Designing a minibinder against a Fido domain protein

The target was a Fido domain-containing protein from Companilactobacillus.

Target sequence: MKEYKIKYRKSTYQGVIYWTYRSDEEFKNLLRIMHRQLMEKFRIPKGASLSVFSKQVDASHGKIIAELDGMKFKQYLVVGVSTIYLNINDFIKFNSDSQKIFKESGVYGKYGVTDIGTLQYTVDNVKNSISFGKDICPTIISKASKYWYRTAYYQAFSNGNKRTGLLAAMVFLYLNFYIFDSRDVDIESDLYKKVSMNIANKKMSEYDVYAFIWNNVKYDIDRSTENFIMRGK

Starting binder sequence: MIKESVVFIFFVILSILSDSFGDGVEELKKEIKELVKKGASFDELFDLILEFLDKNDGSEDLFKTIFSRFKR

Predicted starting complex, target first:
Amino acid sequence: MKEYKIKYRKSTYQGVIYWTYRSDEEFKNLLRIMHRQLMEKFRIPKGASLSVFSKQVDASHGKIIAELDGMKFKQYLVVGVSTIYLNINDFIKFNSDSQKIFKESGVYGKYGVTDIGTLQYTVDNVKNSISFGKDICPTIISKASKYWYRTAYYQAFSNGNKRTGLLAAMVFLYLNFYIFDSRDVDIESDLYKKVSMNIANKKMSEYDVYAFIWNNVKYDIDRSTENFIMRGK
Amino acid sequence: MIKESVVFIFFVILSILSDSFGDGVEELKKEIKELVKKGASFDELFDLILEFLDKNDGSEDLFKTIFSRFKR
């Protein structure tokens, strides 16, 4: 985490956080993730008191304030933006390209959508997630878990559903400024074996996928802050 | 000069390659792990993966798709 000096309305912020899905649940997740991430990054002793909370700045902007032992430690500008969703073409391209890793044409002959209705249902339910007055995936992480789970479980493609589900979840997280913590997840970790195979073998529920993602994510605040700076130019 | 977001991208890529090439990818994982530890650039990591794919008759189309979505 770099130390930025972002000025907005005569205050200085150490970074910028995008609120990409504007639900209360997503905002609470941002607070909890930032608390965990600050505790780890700055090696804050468990005996110290770190408080992470929010305030309104104006009609379109908020801030997240971290106080260490009652004293201001860090603050971050919060900017509401739109969720970057995946569409059907993204899934089709992920499936095709993950199957075409080999140049041999014979490997390509069993690709394609076999149940477009299942795929469309997944895409629609993640984007339009309010059903009977309840949000069925009220956070970015829960939306990612639904993409992964449904794609690996329900077999919308003739082949490569596990790979497609993995890609969809990871790309969606990245597009919405989440990444996995590289210190806690070895690059030798096998997401396919740990998650995608377990989904397909009915050993993990959608909630189990959510819990896996939750335990491994961090907010990519350097990228969101650099994105904010670039947009202001 | 390696951003955490770049390491994450390569982590996703290696997970897909591991499934496709099995044991043949283990040396690649070891090499990438060492380069990340030494602070290798994005271009160094990318070139290593492209060399692996070329030697194993693999396609770079997946990387182009992922990177096009990650670049704006």
């Amino acid at each position: 985490m770099k130390e930025y000096k972002i000025k907005y309305r005569k205050s200085t912020y150490q970074g910028v956080i995008y609120w990409t899905y504007r639900s209360d649940e997503e905002f609470k997740n941002l607070l909890r993730i930032m608390h965990r991430q600050l505790m780890e990054k700055f090696r804050i002793p468990k005996g110290a008191s770190l408080s992470v909370f929010s305030k309104q700045v104006d009609a379109s902007h908020g801030k997240i304030i971290a106080e260490l032992d009652g004293m201001k430690f860090k603050q971050y500008l919060v900017v509401g933006v739109s969720t970057i969703y995946l569409n059907i073409n993204d899934f089709i391209k992920f499936n095709s390209d993950s199957q075409k890793i080999f140049k041999e044409s014979g490997v390509y002959g069993k690709y394609g959508v076999t149940d477009i209705g299942t795929l469309q249902y997944t895409v629609d339910n993640v984007k339009n997630s309010i059903s009977f007055g309840k949000d069925i995936c009220p956070t970015i992480i829960s939306k990612a878990s639904k993409y992964w789970y449904r794609t690996a479980y329900y077999q919308a493609f003739s082949n490569g559903n596990k790979r497609t589900g993995l890609l969809a979840a990871m790309v969606f997280l990245y597009l919405n400024f989440y990444i996995f913590d590289s210190r806690d997840v070895d690059i030798e970790s096998d997401l396919y074996k740990k998650v995608s195979m377990n989904i397909a073998n009915k050993k993990m529920s959608e909630y189990d996928v959510y819990a896996f993602i939750w335990n491994n994510v961090k907010y990519d605040i350097d990228r969101s802050t650099e994105n904010f700076i670039m947009r202001g130019k | 000069m390696i951003k955490e977001s770049v390491v994450f991208i390569f982590f996703v890529i290696l997970s897909i390659l591991s499934d496709s090439f099995g044991d043949g990818v283990e040396e690649l994982k070891k090499e990438i792990k060492e380069l990340v530890k030494k602070g290798a650039s994005f271009d160094e990591l990318f070139d290593l993966i492209l060399e692996f794919l070329d030697k194993n008759d693999g396609s770079e189309d997946l990387f182009k798709t992922i990177f096009s979505r990650f670049k704006r």

Nothing here was measured: all structures and binding effects are computational predictions.

The first design carried S15A and I16V, both in binder helix 1, and was predicted to bind more tightly than the starting binder. S15 had only grazed target L166, S189 and D190, whereas alanine rested against Y192. Valine kept the contact that I16 had made with target L167 but lost R163. Small nonpolar side chains may have seated the helix better, though neither edit was tried alone. This design became the parent, the best so far and the base for further edits.

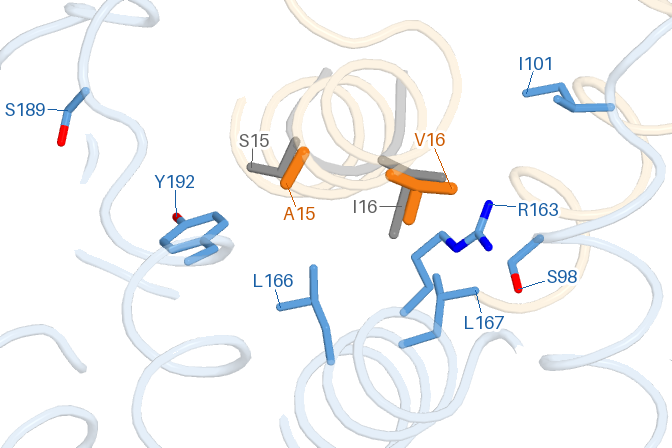
S15A and I16V near target R163, L166, L167 and Y192, with old side chains in gray, new ones in orange and target residues in blue. Only one of the repeated predictions is pictured each time, with dashes for its possible hydrogen bonds; the text follows the consensus of the predictions, so the two can differ.

R69Y, in helix 4, seemed to help binding in the prediction. Arginine had formed a salt bridge with target D90 and touched F94, but it also lay near the positive K93. Tyrosine hydrogen-bonded to D90, kept F94 and reached V171. An uncharged side chain probably suited this partly hydrophobic patch better, even at the cost of a salt bridge. The edit was carried forward.

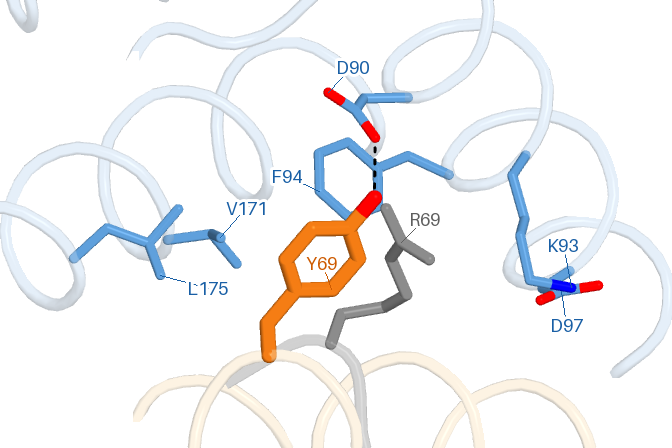
R69Y with target D90, K93, F94 and V171.

After S18E, S20A and F70I, the binder showed a predicted gain in affinity over the parent. In helix 1, S18 had lacked a steady partner, while glutamate formed a salt bridge with target K193, hydrogen-bonded to S189 and lay against Y192. A20 stayed on target F102 without serine's hydrogen bond to R163. In helix 4, I70 still touched target Y174, although a backbone hydrogen bond to it disappeared. The new charge pair is a plausible source of the gain, but it was not isolated. All three edits were kept.

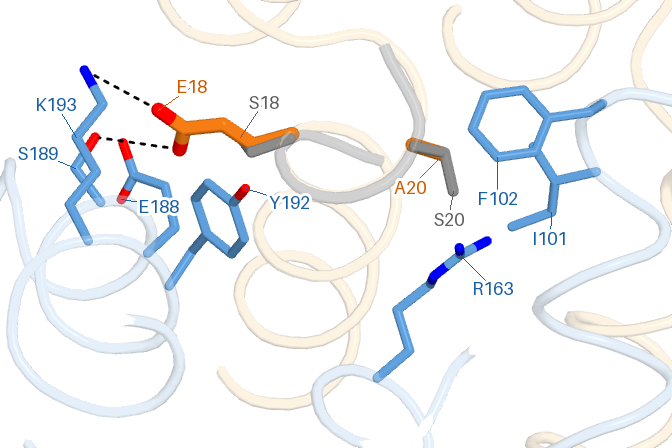
S18E and S20A with target F102, R163, S189, Y192 and K193.

What E4T, L14F and A15V did together in helix 1 was sharply reduce predicted binding. Threonine touched target I179 but gave up glutamate's salt bridge with K218. L14 had rested on target E188, whereas phenylalanine only brushed S189. Valine at 15 kept target L166 and traded E188 and L191 for S189 and Y192. Binder K33 also lost its salt bridge with target E188. The missing charge pairs, or extra bulk at 14 and 15, could have been responsible. The parent stood.

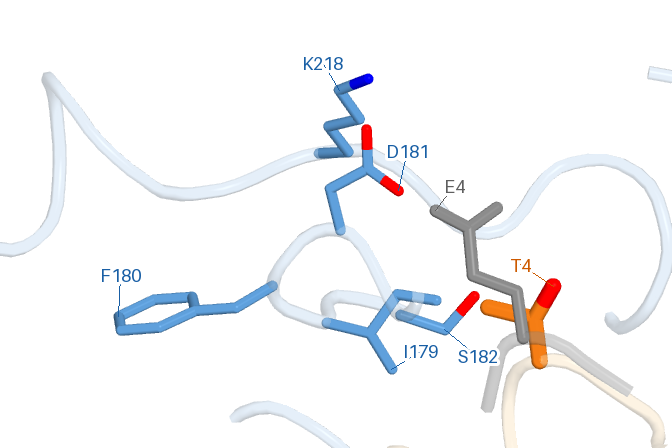
E4T with target I179, D181 and K218.

The design with F8M, E26Q and I70V was expected to bind far less tightly than the parent. In helix 1, the F8 ring had nestled among target M170, Y174, I179 and F180, and methionine held only the latter pair. Glutamine in helix 2 lost E26's faint contact with target K193, while V70 still met Y174. Poorer filling of the hydrophobic pocket at position 8 seemed the likeliest cause, though the other edits may have contributed. None was kept.

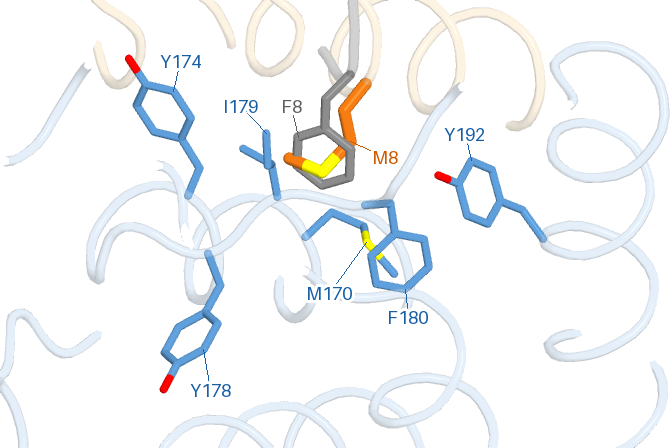
F8M with target M170, Y174, I179 and F180.

Set against the parent, the design with S5M and F11M in helix 1 was predicted to bind much more weakly. Methionine at 5 settled against target Y174, which serine had only skimmed. At 11, methionine kept the ring's contact with target I187 and exchanged S182 for E188. These modest changes did not explain so large a drop, and both edits were discarded.

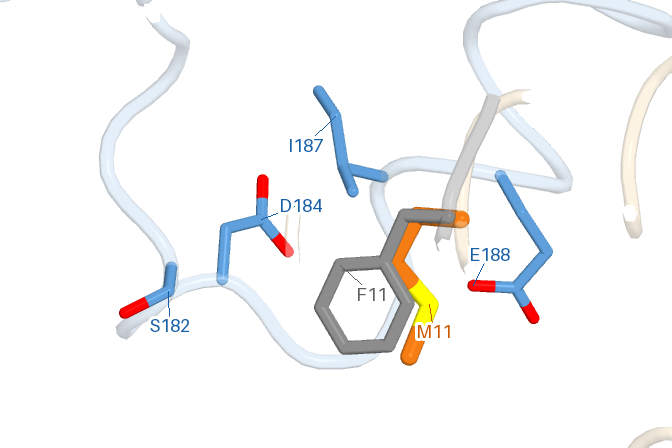
F11M with target S182, I187 and E188.

F8L and L17W, also in helix 1, appeared to hurt predicted binding. Leucine at 8 kept target M170 and F180 and gained E188, but lost Y174 and I179. Tryptophan preserved L17's contact with target I101 and added packing and a hydrogen bond to the backbone of S98. However, the binder shifted, separating its E4 from target K218 and its V16 from L167. Either the smaller residue at 8 or the larger one at 17 might have unseated the helix. The parent was retained.

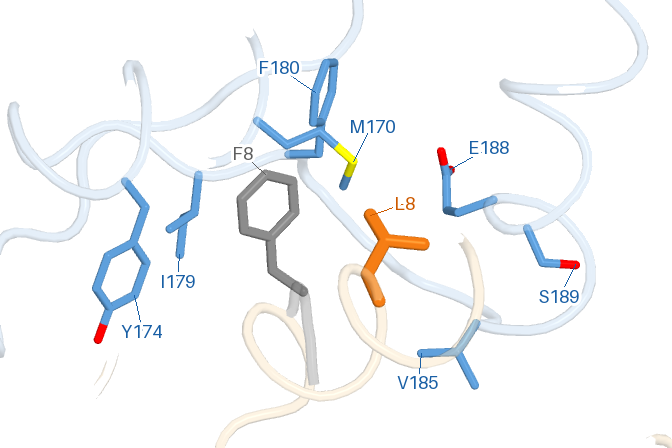
F8L with target M170, Y174, I179, F180 and E188.

After F11L, E18L and K33R, the modelled affinity fell below the parent's. L11 lost target I187 but touched a wider stretch, including V185 and Y192. L18 lay beside target D190 and K193, unable to make glutamate's salt bridge or its hydrogen bond to S189. In helix 2, K33 had paired with target D186 and E188 and hydrogen-bonded to the V185 backbone, whereas arginine kept only D186. The added packing apparently did not repay the lost polar interactions, and the edits were dropped.

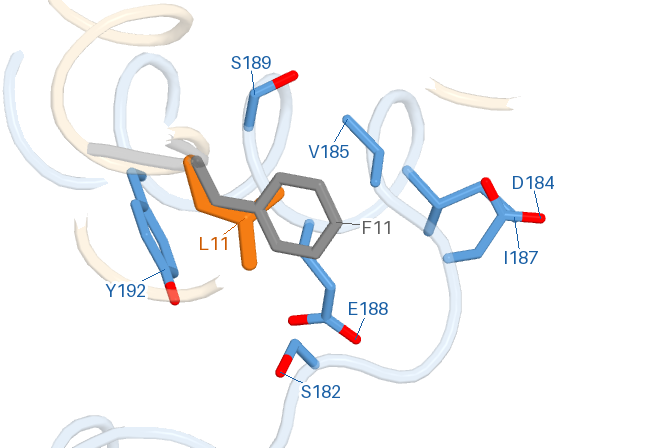
F11L with target S182, V185, I187, E188 and Y192.

The combined effect of I32F, N56Q and Y69M was to boost predicted binding. Position 32, in helix 2, made no lasting target contact before or after. In helix 3, Q56 just reached target K103, where asparagine had had no stable partner. Methionine at 69 gave up tyrosine's hydrogen bond to target D90 and its contact with L175, yet still lay against D90, F94 and V171. That hydrogen bond therefore looked dispensable, although the contacts gave no clear reason for the gain. This design became the parent.

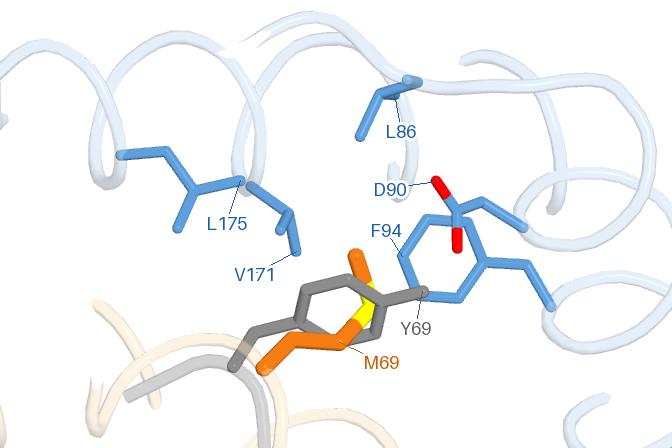
Y69M with target D90, F94, V171 and L175.

The design with I9L, G58V and M69Y was expected to bind about as well as the parent. In helix 1, leucine met target Y174 just as isoleucine had. In the loop before helix 4, valine pressed against target I101 and K103, where glycine had made only glancing contacts. Tyrosine at 69 restored the hydrogen bond to target D90 and the contact with L175. The tie suggested that either residue could serve at 69, and the parent kept its methionine and stayed unchanged.

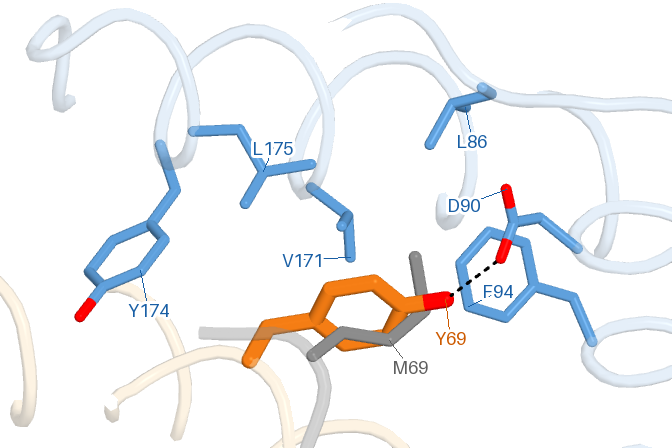
M69Y with target D90, F94, V171 and L175.

Compared with the parent, the design carrying V12Q, D57Y and I66Y was predicted to bind far more weakly. It could not be placed reliably on the target, so its new contacts were unknown. Previously, V12 in helix 1 had touched target M170, loop residue D57 had formed a salt bridge with target K103, and I66 in helix 4 had touched target L167. A polar amide in a hydrophobic site, a lost charge or an oversized ring could each have done harm. All were rejected.

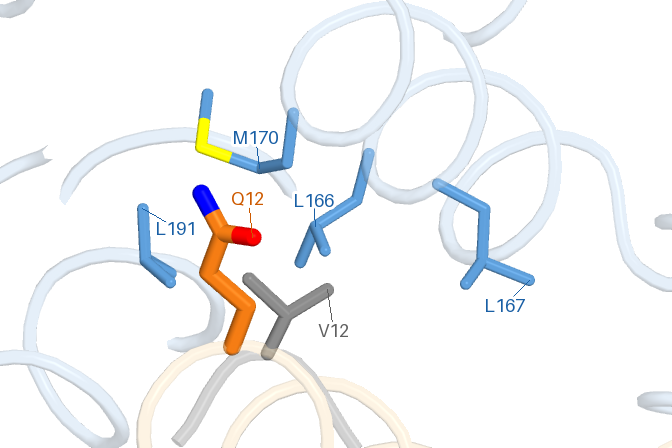
V12Q, laid onto the parent's pose, with target L166, L167, M170 and L191.

T65A, in helix 4, seemed to weaken binding in the model. Threonine had hydrogen-bonded to target D97 while fitting against K93 and F94. Alanine, shorter and without a hydroxyl, hardly reached K93 or D97. Because this edit came alone, the loss could be assigned to position 65, probably through both the hydrogen bond and the packing. Threonine stayed.

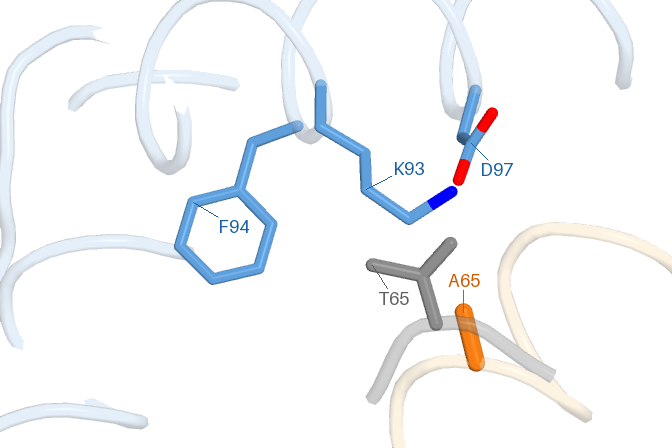
T65A with target K93, F94 and D97.

With G58V alone, the predicted affinity was about level with the parent's. Valine again gave the loop contacts with target I101 and K103, but helix 1 lost those from binder A15 to target L166, V16 to R163 and E18 to Y192. Gains in one place may have been offset in another, and the edit was not adopted.

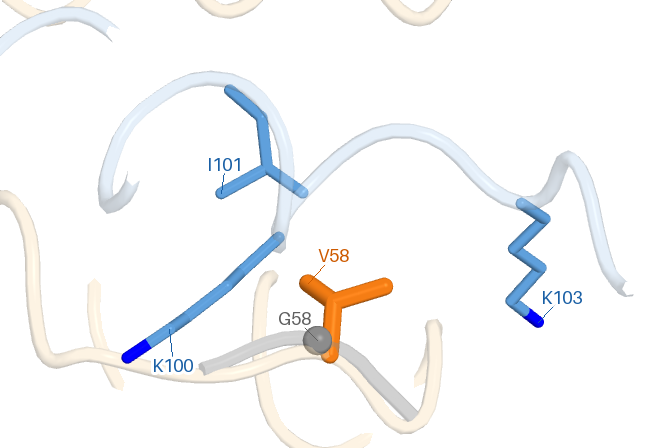
G58V with target K100, I101 and K103.

S5G and I9L left predicted binding essentially as it was. Serine had touched target Y174 and I179, which glycine scarcely reached, and leucine again replaced isoleucine against Y174. The serine side chain thus seemed to contribute little, and position 9 appeared to accept either branched hydrophobic residue. The parent remained.

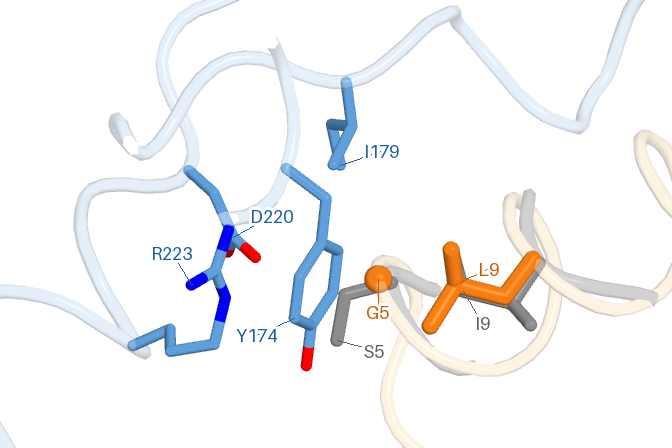
S5G and I9L with target Y174 and I179.

The design with L53H, in helix 3, was expected to bind about as tightly as the parent. Histidine made fuller contact with target I101 than leucine had, and binder Q56 gained a backbone hydrogen bond with target K103. Binder K29, however, lost its salt bridge with target E188. These changes may have cancelled, and the edit was not kept.

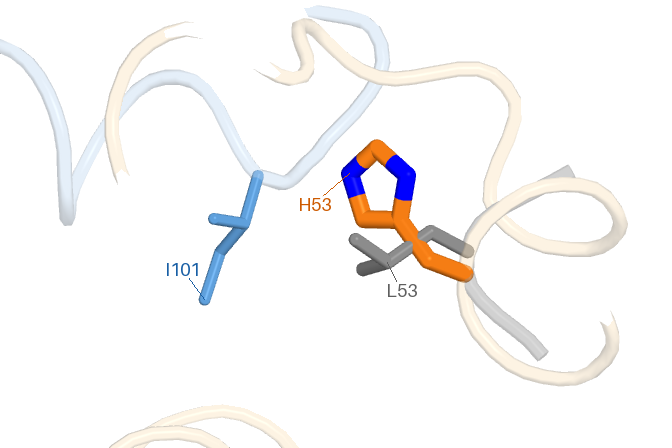
L53H with target I101.

The best design overall was therefore the one produced by I32F, N56Q and Y69M. It differed from the start by S15A, I16V, S18E, S20A, I32F, N56Q, R69M and F70I, and was predicted to bind far better, with a confidently modelled interface.

Final binder sequence: MIKESVVFIFFVILAVLEDAFGDGVEELKKEFKELVKKGASFDELFDLILEFLDKQDGSEDLFKTIFSMIKR

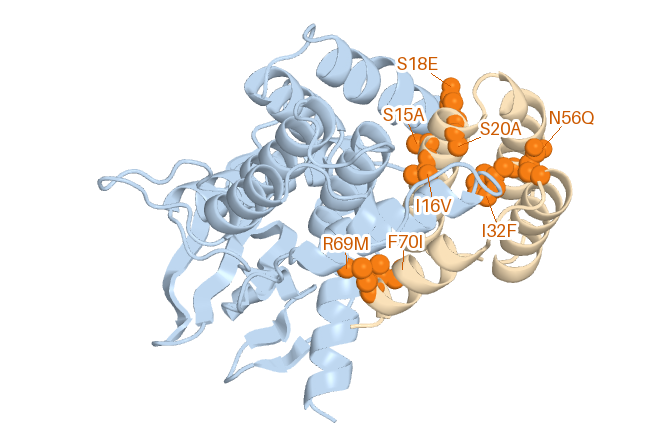
The final complex, with the target in pale blue, the binder in pale orange and side chains that differ from the start as orange spheres.

The predictions favored a hydrophobic face built from binder helices 1 and 4. They kept phenylalanine at 8, in the pocket of target M170, Y174, I179 and F180, and compact nonpolar residues at 12, 15, 16 and 66, against target L166, L167 and M170. Position 69 did better with tyrosine or methionine than with arginine against target F94 and V171, and position 65 preferred threonine to alanine beside target D97. Around this face, the favored designs paired binder E4 with target K218, E18 with K193, K33 with D186 and E188, and D57 with K103.

The changes to avoid, on these predictions, were shrinking F8 or T65, replacing F11, breaking those charge pairs, and putting polar or bulky residues into the hydrophobic face, although only T65A among these was tested alone. Extra contact from binder positions 53 and 58 near target I101 brought no predicted benefit.